# Nanobody edits against a cupin domain-containing protein

The site on this cupin domain-containing protein from Enterobacterales mixes aliphatic and aromatic side chains with arginines and other polar groups. A binder must cover the greasy surface without leaving charges or hydrogen-bonding groups buried and unpaired. Here the binder is a nanobody, edited in rounds that are each compared with the baseline, the best design up to that point. All structures and reported effects on binding come from computation, not experiment.

Target sequence: MWQDPETGYLRRHVSPGEMPVDLVSVELPANTAVPMPAISYVSRRQLIWVIEGTLTFEAGTSTYEMAAGDCLELGDPADCVFRNKTTQGCRYAVIVLRPA

Starting nanobody: QVQLQESGGGLVQAGGSLRLSCAASGNTFGILQMGWYRQAPGKERELVASILTDGYTFYADSVKGRFTISRDNAKNTVYLQMNSLKPEDTAVYYCAASEFVGLPPSPLLEEEVDYWGQGTQVTVSS

Predicted complex (target, then binder):
């Protein structure tokens, strides 16, 4: 488990080792934005699944407002931002497929 | 099947510099993050620095401003330039690599390391 000292976002790798997927839990504090460069997901298929709260996911010129229960598969790589615009915490899962 | 080979460790006086190298070989195209851990006698192993394939870096607070991690993607090699060395930097330094990067990314977490080197000793004397 790791917490970014700058933004306070919390990351926990929850899947067991040797699985062909990685399941990661993320807690994004209220009023927080975390940028991510495009190159970080070029080689992987990935899903974002919001568990609690609201996530604003900005990818290139697109913006996705995701509520609890919403799931999004990431498209082509783009510079993106994970944003919580609300006054409450946001929790989501990231599912990352490892290459065959 | 990835093998990591460290080099560049040794004995240096306080205030001096060393450069560590770690070359990755084998089936390396899946590697997304590399970095350096260190372990001093009687202490837990700790992250020193890590670097994503795009060049984005993370540093432990204790080394910021003194250490620089870099990579040569053509050679699958990462470097740790260590300046202004202190006796408390004395440790075995381990190269580490992972085929995983989270969303958003983080430093290379120990539980996400897929491959470890054997370690190289760095000793800083006063």
């Amino acid at each position: 488990m790791w917490q970014d000292p700058e933004t306070g976002y919390l990351r926990r790798h929850v899947s067991p080792g040797e699985m062909p997927v990685d399941l990661v839990s993320v807690e994004l504090p209220a009023n927080t934005a975390v940028p991510m460069p495009a190159i970080s997901y070029v080689s992987r298929r990935q899903l974002i699944w919001v568990i609690e709260g609201t996530l604003t996911f900005e990818a290139g010129t697109s913006t996705y407002e995701m509520a609890a229960g919403d799931c999004l598969e990431l498209g082509d790589p783009a510079d993106c931002v994970f944003r919580n615009k609300t006054t409450q915490g946001c929790r989501y899962a990231v599912i990352v497929l490892r290459p065959a | 099947q990835v093998q990591l080979q460290e080099s560049g460790g040794g004995l240096v006086q306080a205030g001096g510099s060393l450069r560590l190298s770690c070359a990755a070989s084998g089936n390396t195209f899946g590697i997304l993050q590399m970095g350096w851990y260190r372990q001093a006698p009687g202490k837990e192993r700790e992250l020193v620095a890590s670097i994503l394939t795009d060049g984005y870096t993370f540093y432990a607070d204790s080394v910021k401003g003194r250490f620089t991690i870099s990579r040569d993607n053509a050679k699958n090699t990462v470097y740790l330039q260590m300046n202004s060395l202190k006796p408390e930097d004395t440790a075995v330094y381990y190269c580490a690599a992972s085929e995983f990067v989270g969303l958003p990314p983080s430093p290379l977490l120990e539980e996400e390391v897929d491959y470890w080197g054997q370690g190289t000793q760095v000793t800083v004397s006063s």

Numbering is sequential along each chain and follows no antibody convention. Edits always refer to the binder.

## Round 1: Phe100Asp + Ser106Phe

In CDR3, Phe100 lies against target His13, Asp22, Val24 and Val96, while Ser106 touches target Trp2 and hydrogen-bonds to Arg11. Predicted affinity decreases, and the baseline stands. The variant cannot be placed reliably. A carboxylate near valines and a bulky ring in place of a hydroxyl are both plausible costs.

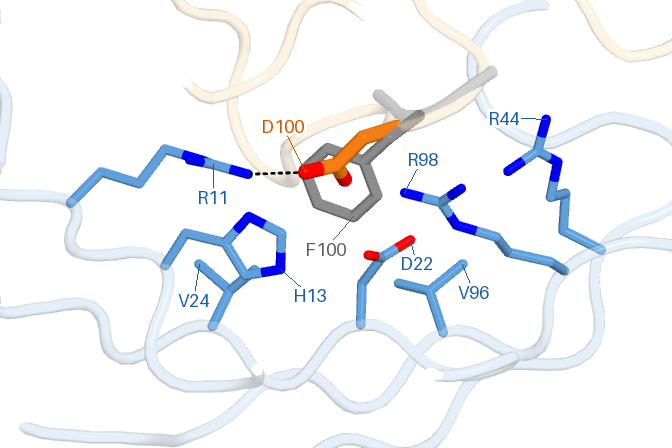
Phe100Asp near target His13, Asp22, Val24 and Val96, with the old side chain gray, the new one orange and target residues blue. Throughout, dashed lines are the polar contacts of just the one model drawn; the text follows the consensus of the predictions, so the two can differ.

## Round 2: Val101Thr

Val101 in CDR3 only grazes target Arg11 and Ser40. Predicted affinity is essentially unchanged, and the edit is dropped. Threonine grazes the same residues, and binder Asp54 gains a hydrogen bond to target Ser40. With so little contact in this pose, a hydroxyl probably costs little.

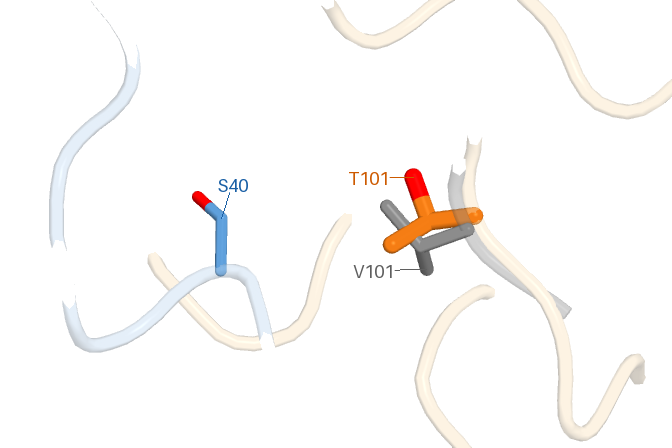
Val101Thr beside target Ser40.

## Round 3: Asp114Thr

Asp114 in CDR3 forms a salt bridge with target Arg98. The edit leaves predicted affinity about level and is not kept. Threonine makes no lasting contact, so the bridge seems to contribute little, perhaps because water competes for both charges.

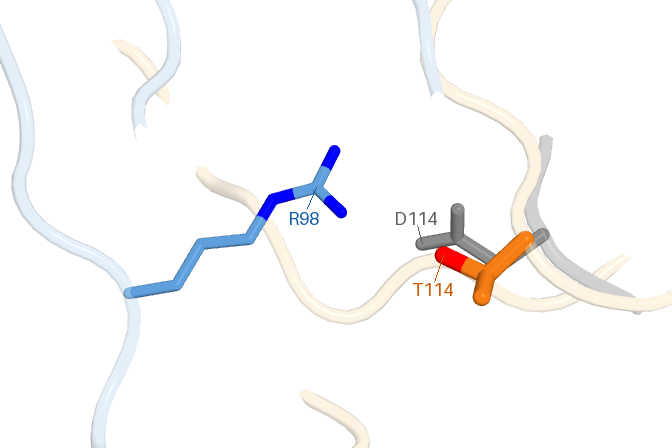
Asp114Thr near target Arg98.

## Round 4: Phe100Tyr + Glu112Trp

Phe100 covers the target patch around Val24 and Val96. Glu112, also in CDR3, pairs with target Arg11 and rests against His13. Predicted affinity is lower, so neither edit is retained. No dependable binding mode emerges. Tryptophan cannot replace the salt bridge, and tyrosine may bury a hydroxyl, but the two effects cannot be separated.

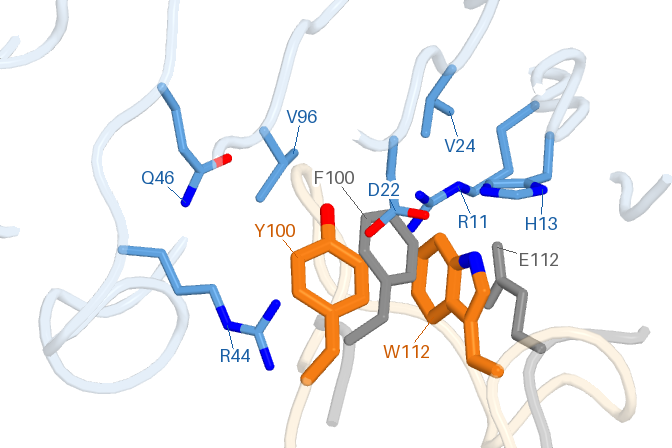
Phe100Tyr + Glu112Trp among target Arg11, His13, Val24 and Val96.

## Round 5: Thr57Ile + Val101Leu

Thr57 in CDR2 has no persistent target contact, and Val101 brushes target Arg11 and Ser40. Predicted affinity holds steady, and the baseline remains. Ile57 stays off the target, while Leu101 reaches Ser40, to which binder Asp54 now hydrogen-bonds. Binder Pro104 trades target Phe82 for Val26 and adds a backbone hydrogen bond to Arg11. These gains and losses may cancel.

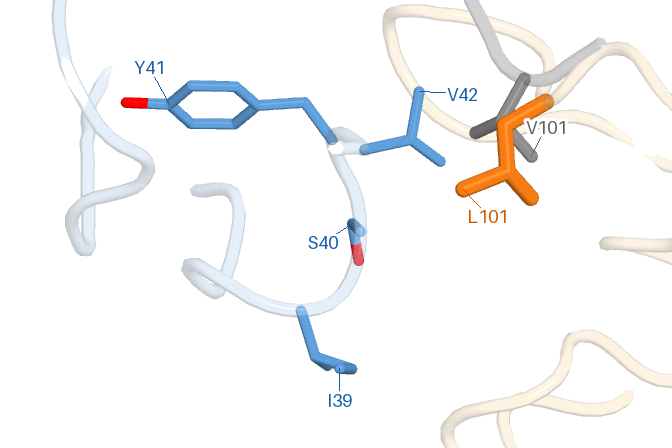
Val101Leu near target Ile39, Ser40, Tyr41 and Val42.

## Round 6: Leu103Val + Glu112Ala

Leu103 in CDR3 sits among target Met36, Tyr41, Gln46, Phe82 and Val94, and Glu112 bridges to target Arg11. The pair decreases predicted affinity and is discarded. The variant's position on the target is uncertain. Either a shorter hydrophobic side chain or the missing charge could be responsible.

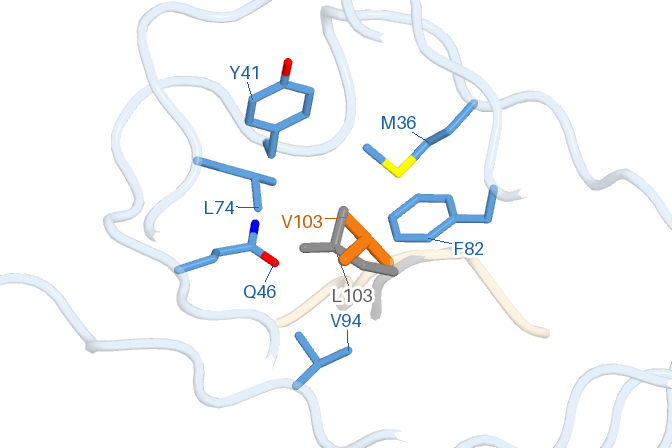
Leu103Val near target Met36, Tyr41, Gln46, Phe82 and Val94.

## Round 7: Leu103Val + Pro104Leu

Leu103 occupies the hollow around target Met36. Its neighbor Pro104 touches target Tyr9, Val34 and Phe82, with a backbone hydrogen bond to Tyr9. Predicted affinity is comparable, and the baseline is kept. Val103 retains Met36, Phe82 and Val94, while Leu104 keeps proline's nonpolar contacts without the hydrogen bond. Tolerance of valine here points to Glu112Ala as the likelier cost in round 6, unless Leu104 compensates.

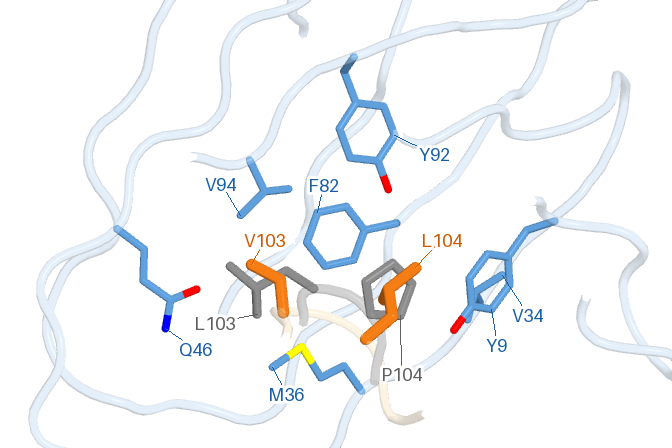
Leu103Val + Pro104Leu against target Tyr9, Val34, Met36, Phe82 and Val94.

## Round 8: Asp54Val + Leu103Tyr

Asp54 in CDR2 touches Ile39 in a short target helix, and Leu103 lies between target Met36, Phe82 and their neighbors. No clear change in predicted affinity follows, and neither edit is adopted. Val54 contacts Ile39 and Ser40. Tyr103 meets Met36, Val42, Gln46 and Leu74, hydrogen-bonding to Gln46 and the Val42 backbone. These bonds may only offset the lost contacts with Tyr41, Phe82 and Val94.

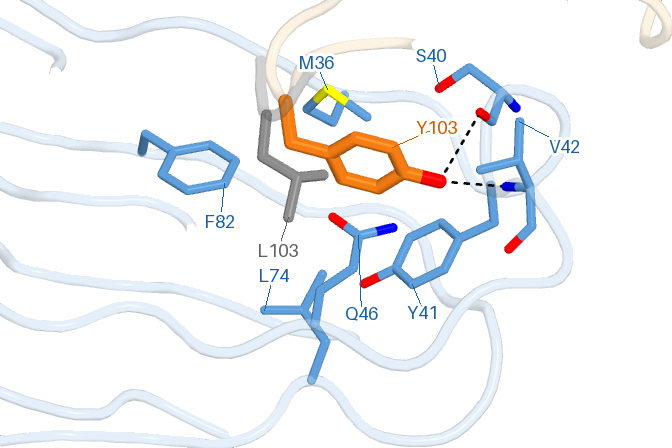
Leu103Tyr near target Met36, Val42, Gln46 and Leu74.

## Round 9: Phe100Asp + Leu103Val

Phe100 and Leu103 cover hydrophobic target surface around Val24 and Met36, respectively. Predicted affinity is lower, and the baseline is unchanged. No trustworthy complex is obtained. Because Val103 is tolerated in round 7 and Asp100 also appears in round 1, the aspartate is the stronger suspect, possibly through repulsion from target Asp22.

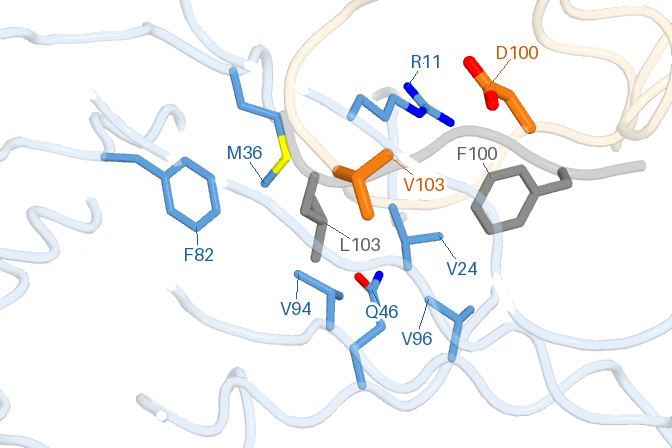
Phe100Asp + Leu103Val near target Val24, Met36, Phe82, Val94 and Val96.

## Round 10: Phe58Tyr + Phe100Pro

Phe58 in CDR2 makes no consistent target contact, whereas Phe100 touches target His13, Asp22, Val24 and Val96. Predicted affinity increases greatly, and this variant becomes the baseline.

The pose shifts. Pro100 lies against target Ser40 and Tyr41, and its backbone hydrogen-bonds to that of Val42. Binder Val101 takes over target Val96, Gly102 gains a backbone hydrogen bond to target Gln46, and Ile31 reaches target Val42. Binder Leu103 leaves target Met36 and Phe82, and Glu99 loses its backbone bond to target Arg44. Proline's restricted backbone may favor this new CDR3 arrangement. Tyr58 remains off the target, although its share of the gain is not isolated.

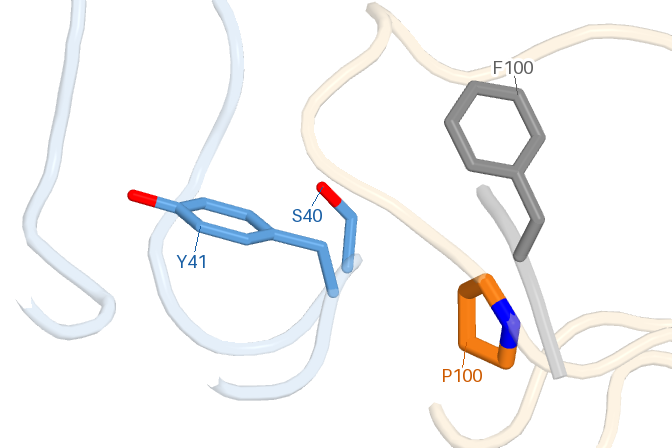
Phe100Pro beside target Ser40 and Tyr41, with the old binder laid onto the new pose.

## Round 11: Val101Thr

Val101 now rests against target Val96. Predicted affinity is much lower with threonine, and valine stays. Thr101 only skims target Ser40, Tyr41, Arg44, Gln46 and Val96. Despite new contacts elsewhere, binder Pro100 and Ile31 lose their hold on target Val42. The edit that is neutral in round 2 probably matters now because the shifted pose puts this side chain on nonpolar surface.

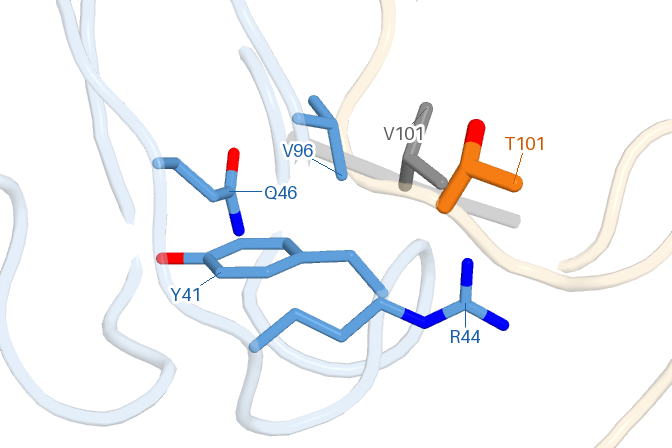
Val101Thr near target Tyr41, Arg44, Gln46 and Val96.

## Round 12: Ile31Val + Leu103Phe

Ile31 in CDR1 touches target Val42, and Leu103 now lies against target Arg11, Val24 and Val94. A large decrease in predicted affinity leaves the baseline in place. Val31 falls out of contact. Phe103 keeps leucine's partners and adds Val96, but binder Pro104 and Pro105 lose target Val34 and Pro37, respectively. The ring may displace the loop in this pose, though the shortened residue 31 could also account for the decrease.

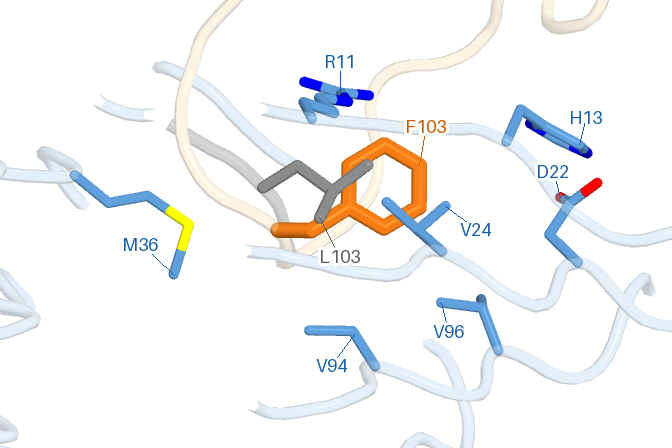
Leu103Phe among target Arg11, Val24, Val94 and Val96.

## Round 13: Gly102Lys + Leu103Gly

Gly102 hydrogen-bonds through its backbone to target Gln46, and Leu103 covers target Val24 and Val94. Predicted affinity decreases sharply, and both edits are discarded. The variant has no well-defined placement. Lysine may crowd a tight stretch of the loop, while glycine at 103 removes the hydrophobic side chain altogether.

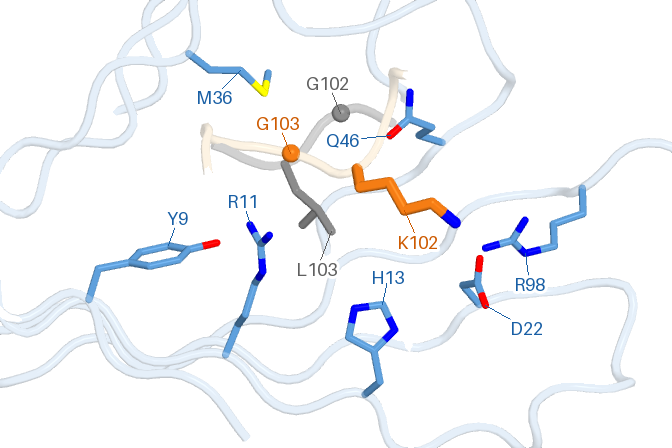
Gly102Lys + Leu103Gly near target Arg11, Met36 and Gln46, with the variant laid onto the earlier design's pose.

## Round 14: Leu109Trp

Leu109 in CDR3 leans on target Trp2. The variant has far lower predicted affinity and is not carried forward. Trp109 still touches Trp2, but the pose moves. Binder Pro105 leaves target Pro37 and Asp114 separates from target Arg98, while new contacts form with target Trp2, Tyr9 and Arg11. The larger ring seems to fit only by repositioning the binder.

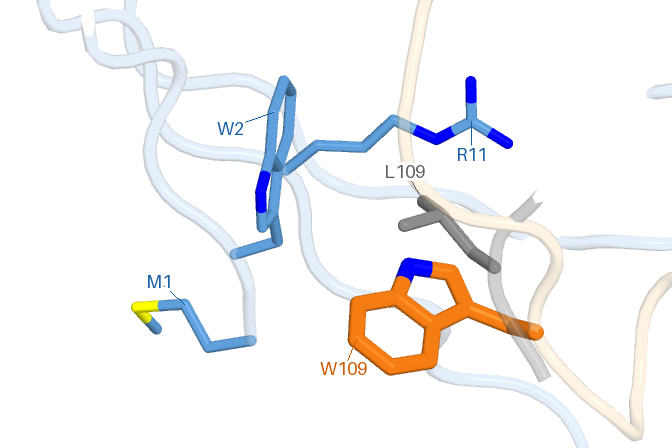
Leu109Trp beside target Met1, Trp2 and Arg11.

## Round 15: Gly30Glu

Gly30 in CDR1, initially hydrogen-bonded through its backbone to target Arg44, has no stable contact in the current baseline. Predicted affinity is higher, and the edit joins the baseline. Glu30 also lacks a stable contact, so direct interactions do not explain the gain. Longer-range attraction to Arg44 is one possibility.

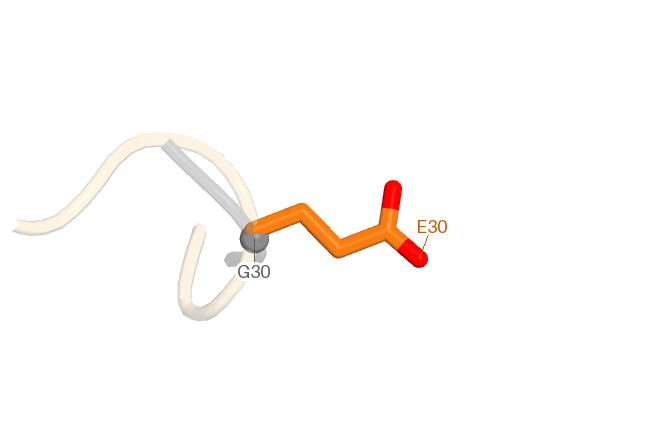
Gly30Glu, with no target residue close enough to be drawn.

## Round 16: Gln33Asn + Gly55Thr

Neither Gln33 in CDR1 nor Gly55 in CDR2 engages the target consistently. Predicted affinity increases, and both edits are kept. The new side chains also stay off the target, but binder Leu52 now meets target Ser40 and Tyr56 meets target Pro37. One or both edits may act indirectly by settling CDR2 against the target.

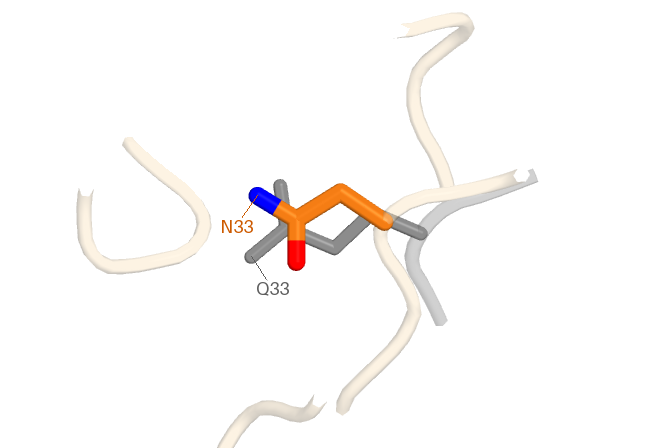
Gln33Asn, with no target residue close enough to be drawn.

## What the target asks of a binder

The best design overall carries Gly30Glu + Gln33Asn + Gly55Thr + Phe58Tyr + Phe100Pro. Its predicted affinity is far higher than that of the start, and its interface is modelled with confidence.

Final nanobody: QVQLQESGGGLVQAGGSLRLSCAASGNTFEILNMGWYRQAPGKERELVASILTDTYTYYADSVKGRFTISRDNAKNTVYLQMNSLKPEDTAVYYCAASEPVGLPPSPLLEEEVDYWGQGTQVTVSS

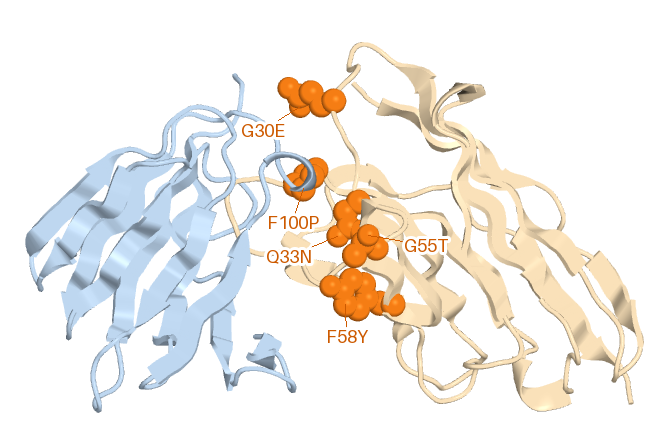
The final complex, with the target pale blue, the binder pale orange and side chains that differ from the start as orange spheres.

The predictions favor a CDR3 that carries most of the interface through compact, largely nonpolar residues. Pro100 pairs its backbone with target Val42, Val101 covers target Val96, and Gly102 bonds to target Gln46. Leu103 lies on target Val24 and Val94, and Pro104 on target Tyr9, Val34 and Phe82. Binder Ser106, Pro107 and Leu109 gather around target Trp2, while Leu52 and Tyr56 add CDR2 support.

Acidic side chains suit the target's arginines. In the final model, binder Glu30 and Glu99 both pair with Arg44, and Glu112 pairs with Arg11, which also hydrogen-bonds to binder Ser106. The bridge from binder Asp114 to target Arg98 appears dispensable, at least in the starting pose.

In the final pose, the predictions disfavor threonine at 101 and tryptophan at 109. Evidence from paired edits also argues, less firmly, against aspartate at 100, losing the acid at 112, lysine at 102, and glycine or phenylalanine at 103. Tolerance seen in one pose needs rechecking whenever the loop moves.